User: The target is a bacterial group 1 truncated hemoglobin: MSKLFEKIGGRDAVNAAVDVFYNRVLADTRIKHFFEGIDMAAQRRKQIMFLTYAFGGPNTYDGKGMREAHEALVAQGLSDEHFDAVVENLGATLQELGVADELIQEAAAIAESTRLDVLLK

The starting binder is a nanobody: EVQLVESGGGLVQPGGSLRLSCAASGFRFSLYIMYWVRQAPGKGLEWVSEINLRPSHTKYPDSVKGRFTISRDNAKNTLYLQMNSLRPEDTAVYYCAKGPVYKKRNFDEYRGQGTLVTVSS

Co-folded model of the target and the binder:
């Protein structure tokens, strides 16, 4: 586990963040349609995986899997503006939970490392 | 201490080009969104470019799109602005700025002294 993951609060922080993050994303008119669906448990699990990775957690990055998972969304118009909105909501979530700004920026940098795979670039 | 030092300004004729540089120190440069902003005599600040962390995305207002190019070198902690096809209305003091991922275009934090660009016959 990374020092970032420990400093943010580990698994407890992921659990605290997942519903805050998801609620923010569903309220964000720029991107909410990419997160809507009838299988809310599966969507929640995907957000837990994303947040765990962005917080520097122990999961393994799978760039090929990341690209495959977003093919349909990119075909629907997922682009840089939407990715930016997700990173903004990640930062706002962490700020709401009281995470220090430097740690928020570190998590955002990890999330940013996925941009090209998510957007099939 | 956070420092941003702009350079590369000068006098140039309409249609000319300039390349501005911003040397950054005292913070983890690669973790922040970077901006160029400008202030013409007697006017407020105008945003003229934005670049994300990696980078993988840049943004420009219509007034400079196609003429200005922002770039960054994270290994050298340096931000750049290539300005082409300059017009008299581009005359201003140009500043670089840093901002967090969750407060887009927050320019009140950490601006340098600026570098003067004068576009005149």

Where does it sit?

Expert: On a helical surface spanning target Asp80 to Arg115, where many acidic residues lie alongside small nonpolar ones. Numbering is sequential along each chain, without an antibody scheme. All structures and outcomes here are computed predictions, not measurements.

User: What does V101K in CDR3 do?

Expert: It is predicted to be very harmful. Binder Val101 rests against target Val87, Gln105 and Ala108, with a backbone hydrogen bond to Gln105. With lysine, the nanobody cannot be placed reliably, probably because a long, charged side chain suits this largely nonpolar patch poorly.

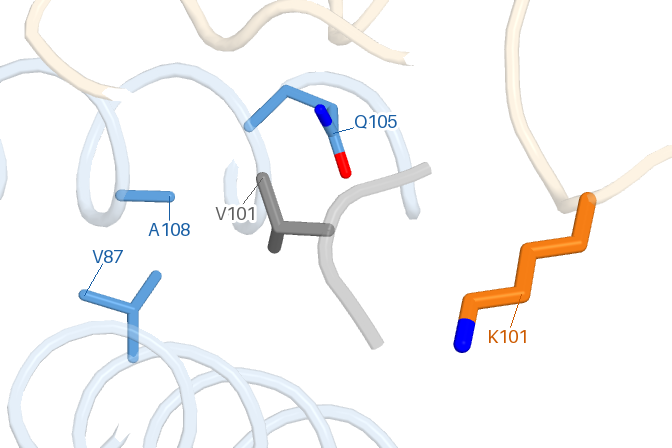
V101K overlaid on the earlier pose, with the old side chain gray, the new one orange, and target Val87, Gln105 and Ala108 blue. These views use one predicted model apiece and draw its polar contacts as dashes; the discussion ignores those that don't recur across predictions.

User: And Y102I, next door?

Expert: It ranks far lower than the start. Binder Tyr102 lies against target Gly91, Gln95 and Ile104 and hydrogen-bonds to Asp101. Isoleucine has neither ring nor hydroxyl, which may explain why no dependable binding pose emerges.

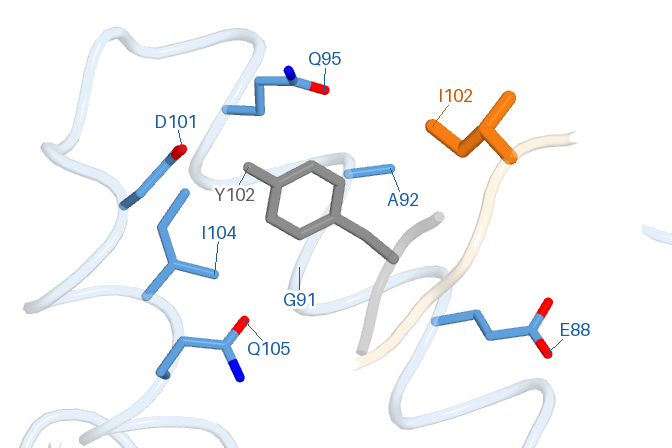
Y102I overlaid on the earlier pose, near target Gly91, Gln95, Asp101 and Ile104.

User: What about Y102P?

Expert: This is expected to hurt badly, and the binder's placement becomes uncertain. Proline presumably cannot span the surface tyrosine covers, and it may also bend the loop.

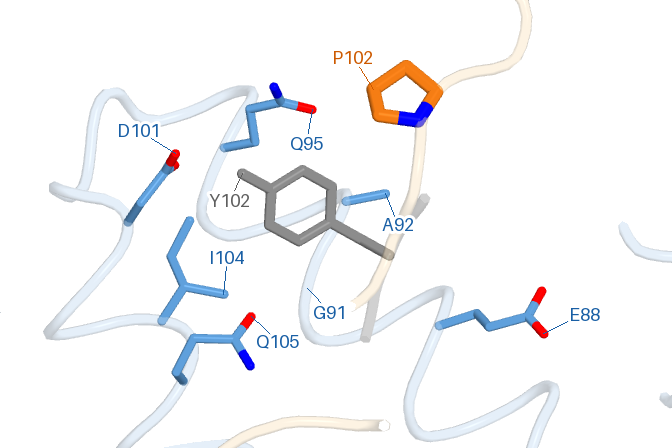
Y102P superimposed on the earlier pose, beside target Gly91, Gln95 and Ile104.

User: How does R54D in CDR2 fare?

Expert: It ranks about the same, so the start remains the working design. Binder Arg54 leans on target Ser113, whereas aspartate only grazes Leu116. Binder His57 takes over Ser56's hydrogen bond to target Arg115 and loses its own to Asp80, while Val101 leaves target Val87. Charge at position 54 seems to matter little.

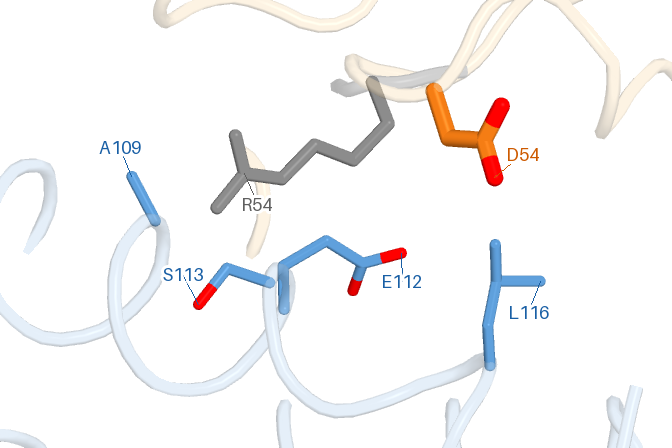
R54D with target Ala109, Glu112, Ser113 and Leu116.

User: What happens with Y102T?

Expert: The variant is expected to be a much weaker binder, and it has no trustworthy pose. Threonine keeps a hydroxyl, but apparently that is little use without the ring's reach and breadth.

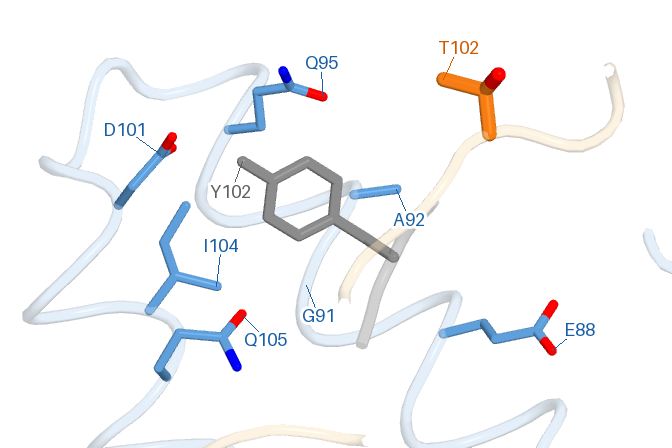
Y102T overlaid on the earlier pose, near target Gly91, Gln95 and Asp101.

User: And K104P in CDR3?

Expert: It is computed to be favorable and enters the working design. Proline keeps lysine's contact with target Glu88 but gives up its salt bridge to Asp84. Binder Ser56 and His57 also lose their hydrogen bonds to target Arg115 and Asp80. The contacts don't explain the gain, though proline might steady the loop.

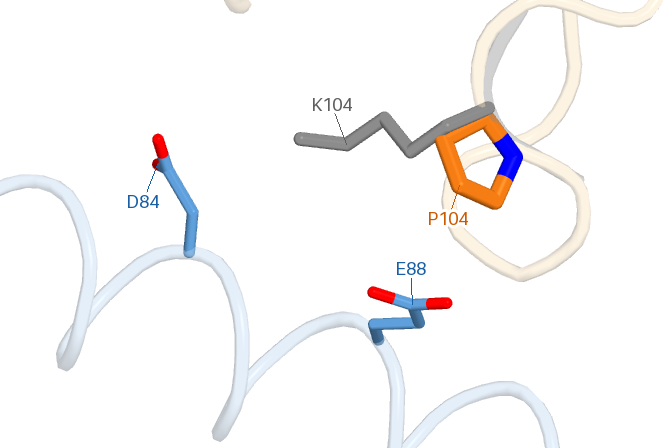
K104P with target Asp84 and Glu88.

User: What does L53R do in CDR2?

Expert: It ranks far below the working design. Binder Leu53 sits against target Ala109, and with arginine no convincing complex forms. That small nonpolar spot probably accommodates a bulky charge poorly, even with Glu112 nearby.

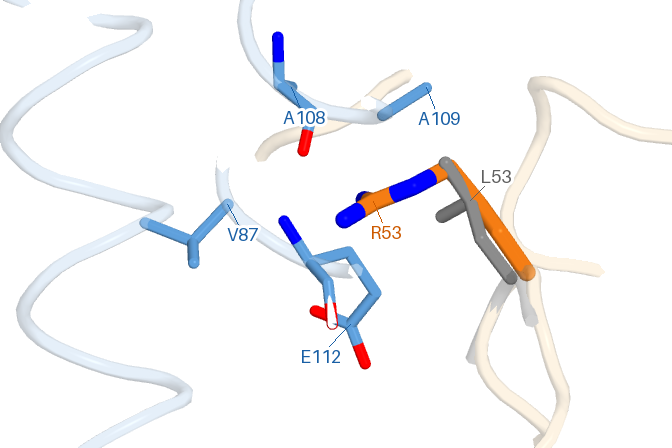
L53R superimposed on the earlier pose, with target Ala108, Ala109 and Glu112.

User: How about L31W in CDR1?

Expert: This replacement is computed to be highly unfavorable. Binder Leu31 touches target Gln105 and Glu106 and makes a backbone hydrogen bond to Gln105. Tryptophan leaves the pose in doubt, perhaps because it is too large for the space.

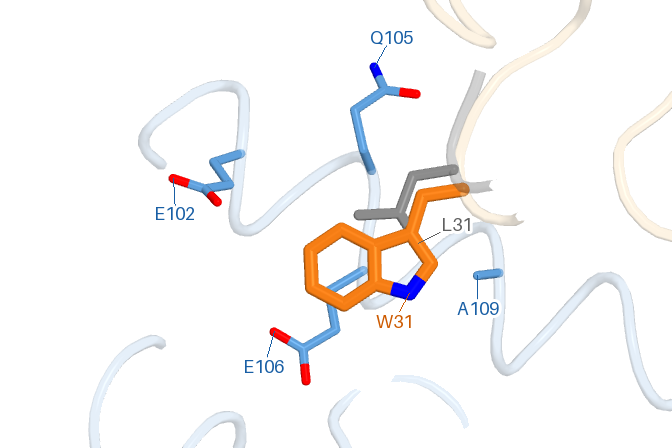
L31W with target Glu102, Gln105, Glu106 and Ala109.

User: And P100L in CDR3?

Expert: It is expected to help greatly and is carried forward. Binder Pro100 only brushes target Asp101 and Gln105, while leucine settles against both, and binder Tyr102 gains contact with target Ala92. The longer side chain plausibly fills a gap.

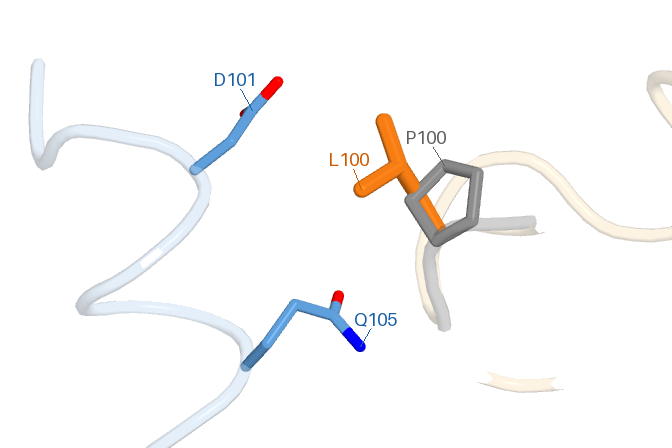
P100L with target Asp101 and Gln105.

User: What comes of Y102W?

Expert: It ranks lower. Tryptophan covers the same target residues as tyrosine but lacks the hydrogen bond to Asp101, and binder Leu100 loses contact with target Asp101 and Gln105. Together with the earlier rounds, this suggests that an aromatic ring preserves the pose, while tyrosine's size and hydroxyl refine the fit.

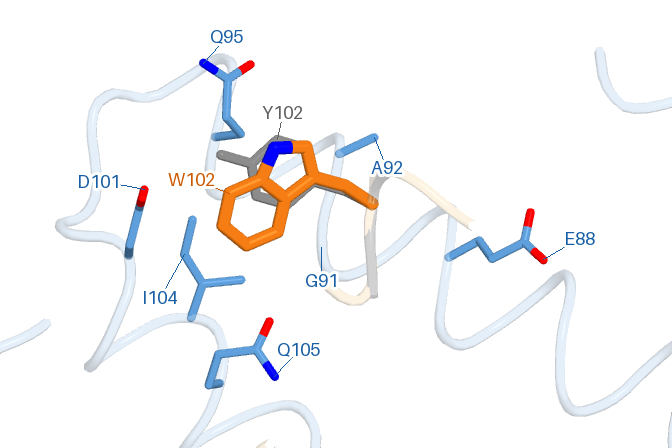
Y102W with target Gly91, Ala92, Gln95, Asp101 and Ile104.

User: And L100K?

Expert: This is predicted to be harmful. Lysine forms a salt bridge with target Asp101 but drops leucine's contact with Gln105. Although binder Tyr32 and His57 gain hydrogen bonds, Leu53 and Tyr102 lose some packing. The new polar contacts apparently don't repay that loss.

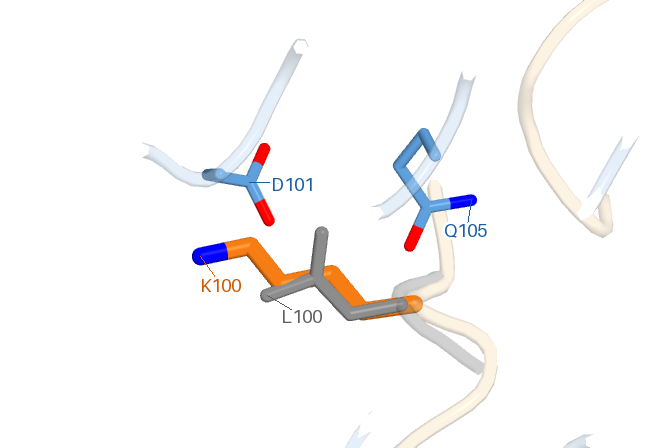
L100K with target Asp101 and Gln105.

User: What does G99D in CDR3 do?

Expert: It is expected to hurt severely. Glycine and aspartate both merely skim target Gln105, so the contacts offer no explanation. The loop may need glycine's flexibility or small size.

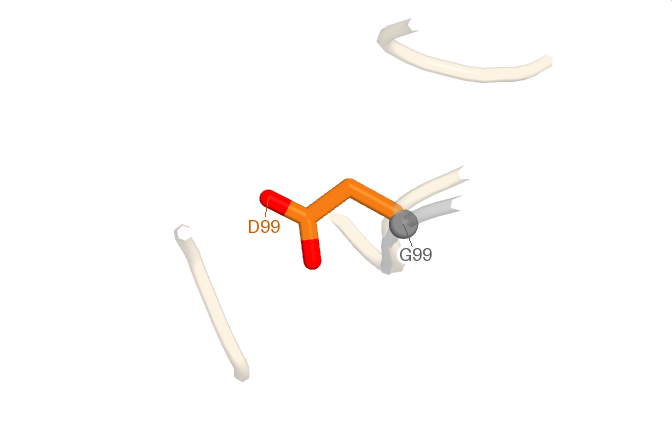
G99D, with no target residue close enough to be drawn.

User: How does R28Y in CDR1 fare?

Expert: It ranks far lower. Binder Arg28 forms salt bridges with target Glu102 and Glu106, whereas tyrosine just rests on Glu102. Losing the positive charge facing this acidic pair is the likely cost.

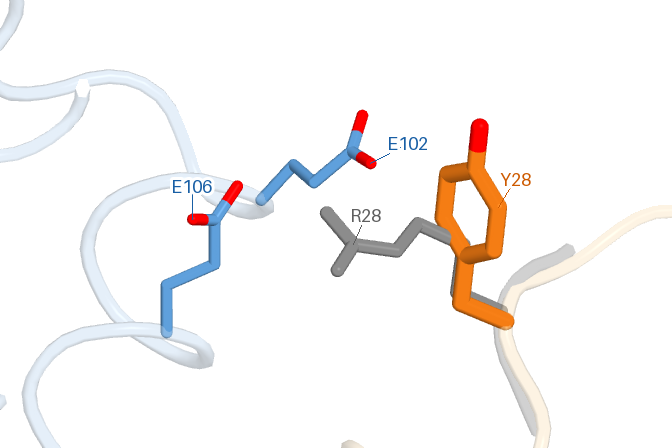
R28Y with target Glu102 and Glu106.

User: What about L31F?

Expert: The result is expected to be a far weaker binder. Phenylalanine keeps the backbone hydrogen bond to target Gln105 and extends its packing from Glu106 to Gln105 and Ala109, but binder Arg28 loses its salt bridges. As with tryptophan, bulk seems to be the problem, here by disturbing a neighbor.

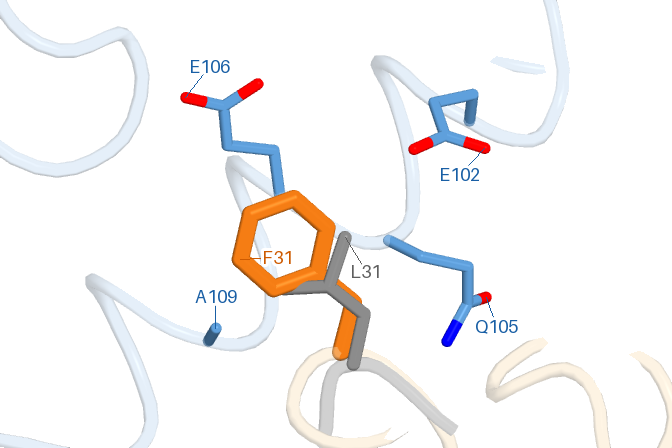
L31F with target Glu102, Gln105, Glu106 and Ala109.

User: And R54G?

Expert: It is predicted to be helpful and joins the working design. Binder Arg54 by now only grazes target Ala109, Glu112 and Ser113. Glycine just brushes Glu112, while binder Leu53 gains contact with target Ala108. Removing a little-used side chain may let CDR2 settle closer.

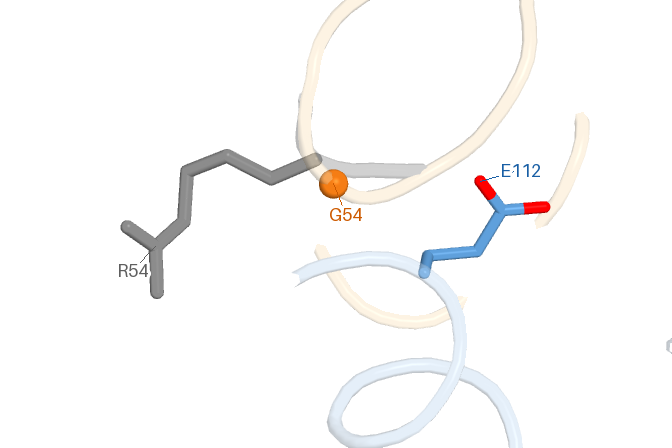
R54G with target Glu112.

User: What does G54D do from there?

Expert: It is computed to be unfavorable, so glycine stays. Aspartate makes only glancing contact with target Glu112, Arg115 and Leu116. Binder Leu31 and His57 gain some packing, but Leu100 loses target Asp101. Since aspartate and arginine rank alike earlier, glycine's advantage probably lies in size or flexibility.

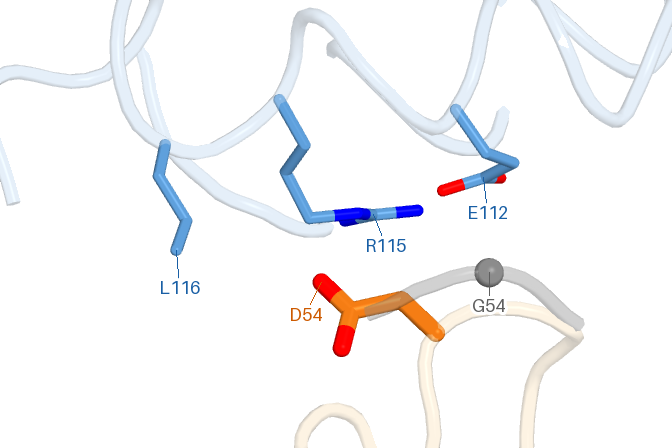
G54D with target Glu112, Arg115 and Leu116.

User: Which design ranks highest overall?

Expert: The one carrying R54G/P100L/K104P, which ranks far higher than the start and has a confidently predicted interface: EVQLVESGGGLVQPGGSLRLSCAASGFRFSLYIMYWVRQAPGKGLEWVSEINLGPSHTKYPDSVKGRFTISRDNAKNTLYLQMNSLRPEDTAVYYCAKGLVYKPRNFDEYRGQGTLVTVSS

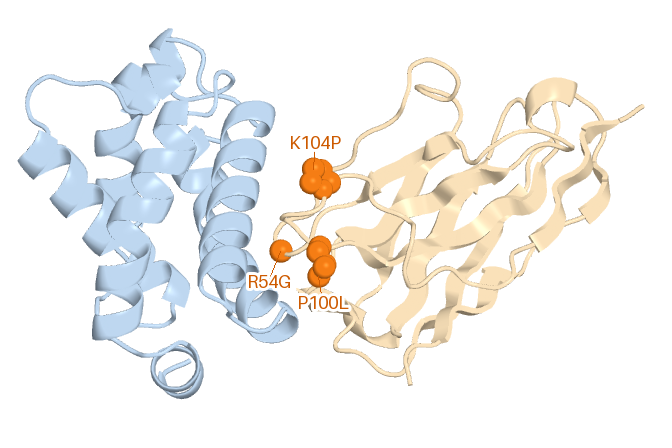
The final complex, with the target pale blue, the binder pale orange, and the side chains that differ from the start as orange spheres.

User: What does this target want from a binder?

Expert: The predictions favor a closely packed CDR3, with nonpolar Leu100 against target Asp101 and Gln105, compact Val101 against Val87 and Ala108, and Tyr102 laying its ring over Gly91 and Ala92 while hydrogen-bonding to Asp101. Binder Gly99 and Pro104 are preferred on either side, possibly for loop shape.

In CDR1, they favor positive Arg28 facing target Glu102 and Glu106, with moderately sized Leu31 nearby. In CDR2, they favor nonpolar Leu53 on target Ala108 and Ala109, followed by Gly54. Binder Lys59 also pairs with target Asp84, though no round tests it.

They disfavor large rings at binder position 31, aspartate at 99, and giving up Arg28 or Tyr102. Acidic as the site is, they also disfavor positive side chains at binder positions 53, 100 and 101, where nonpolar packing appears to count for more.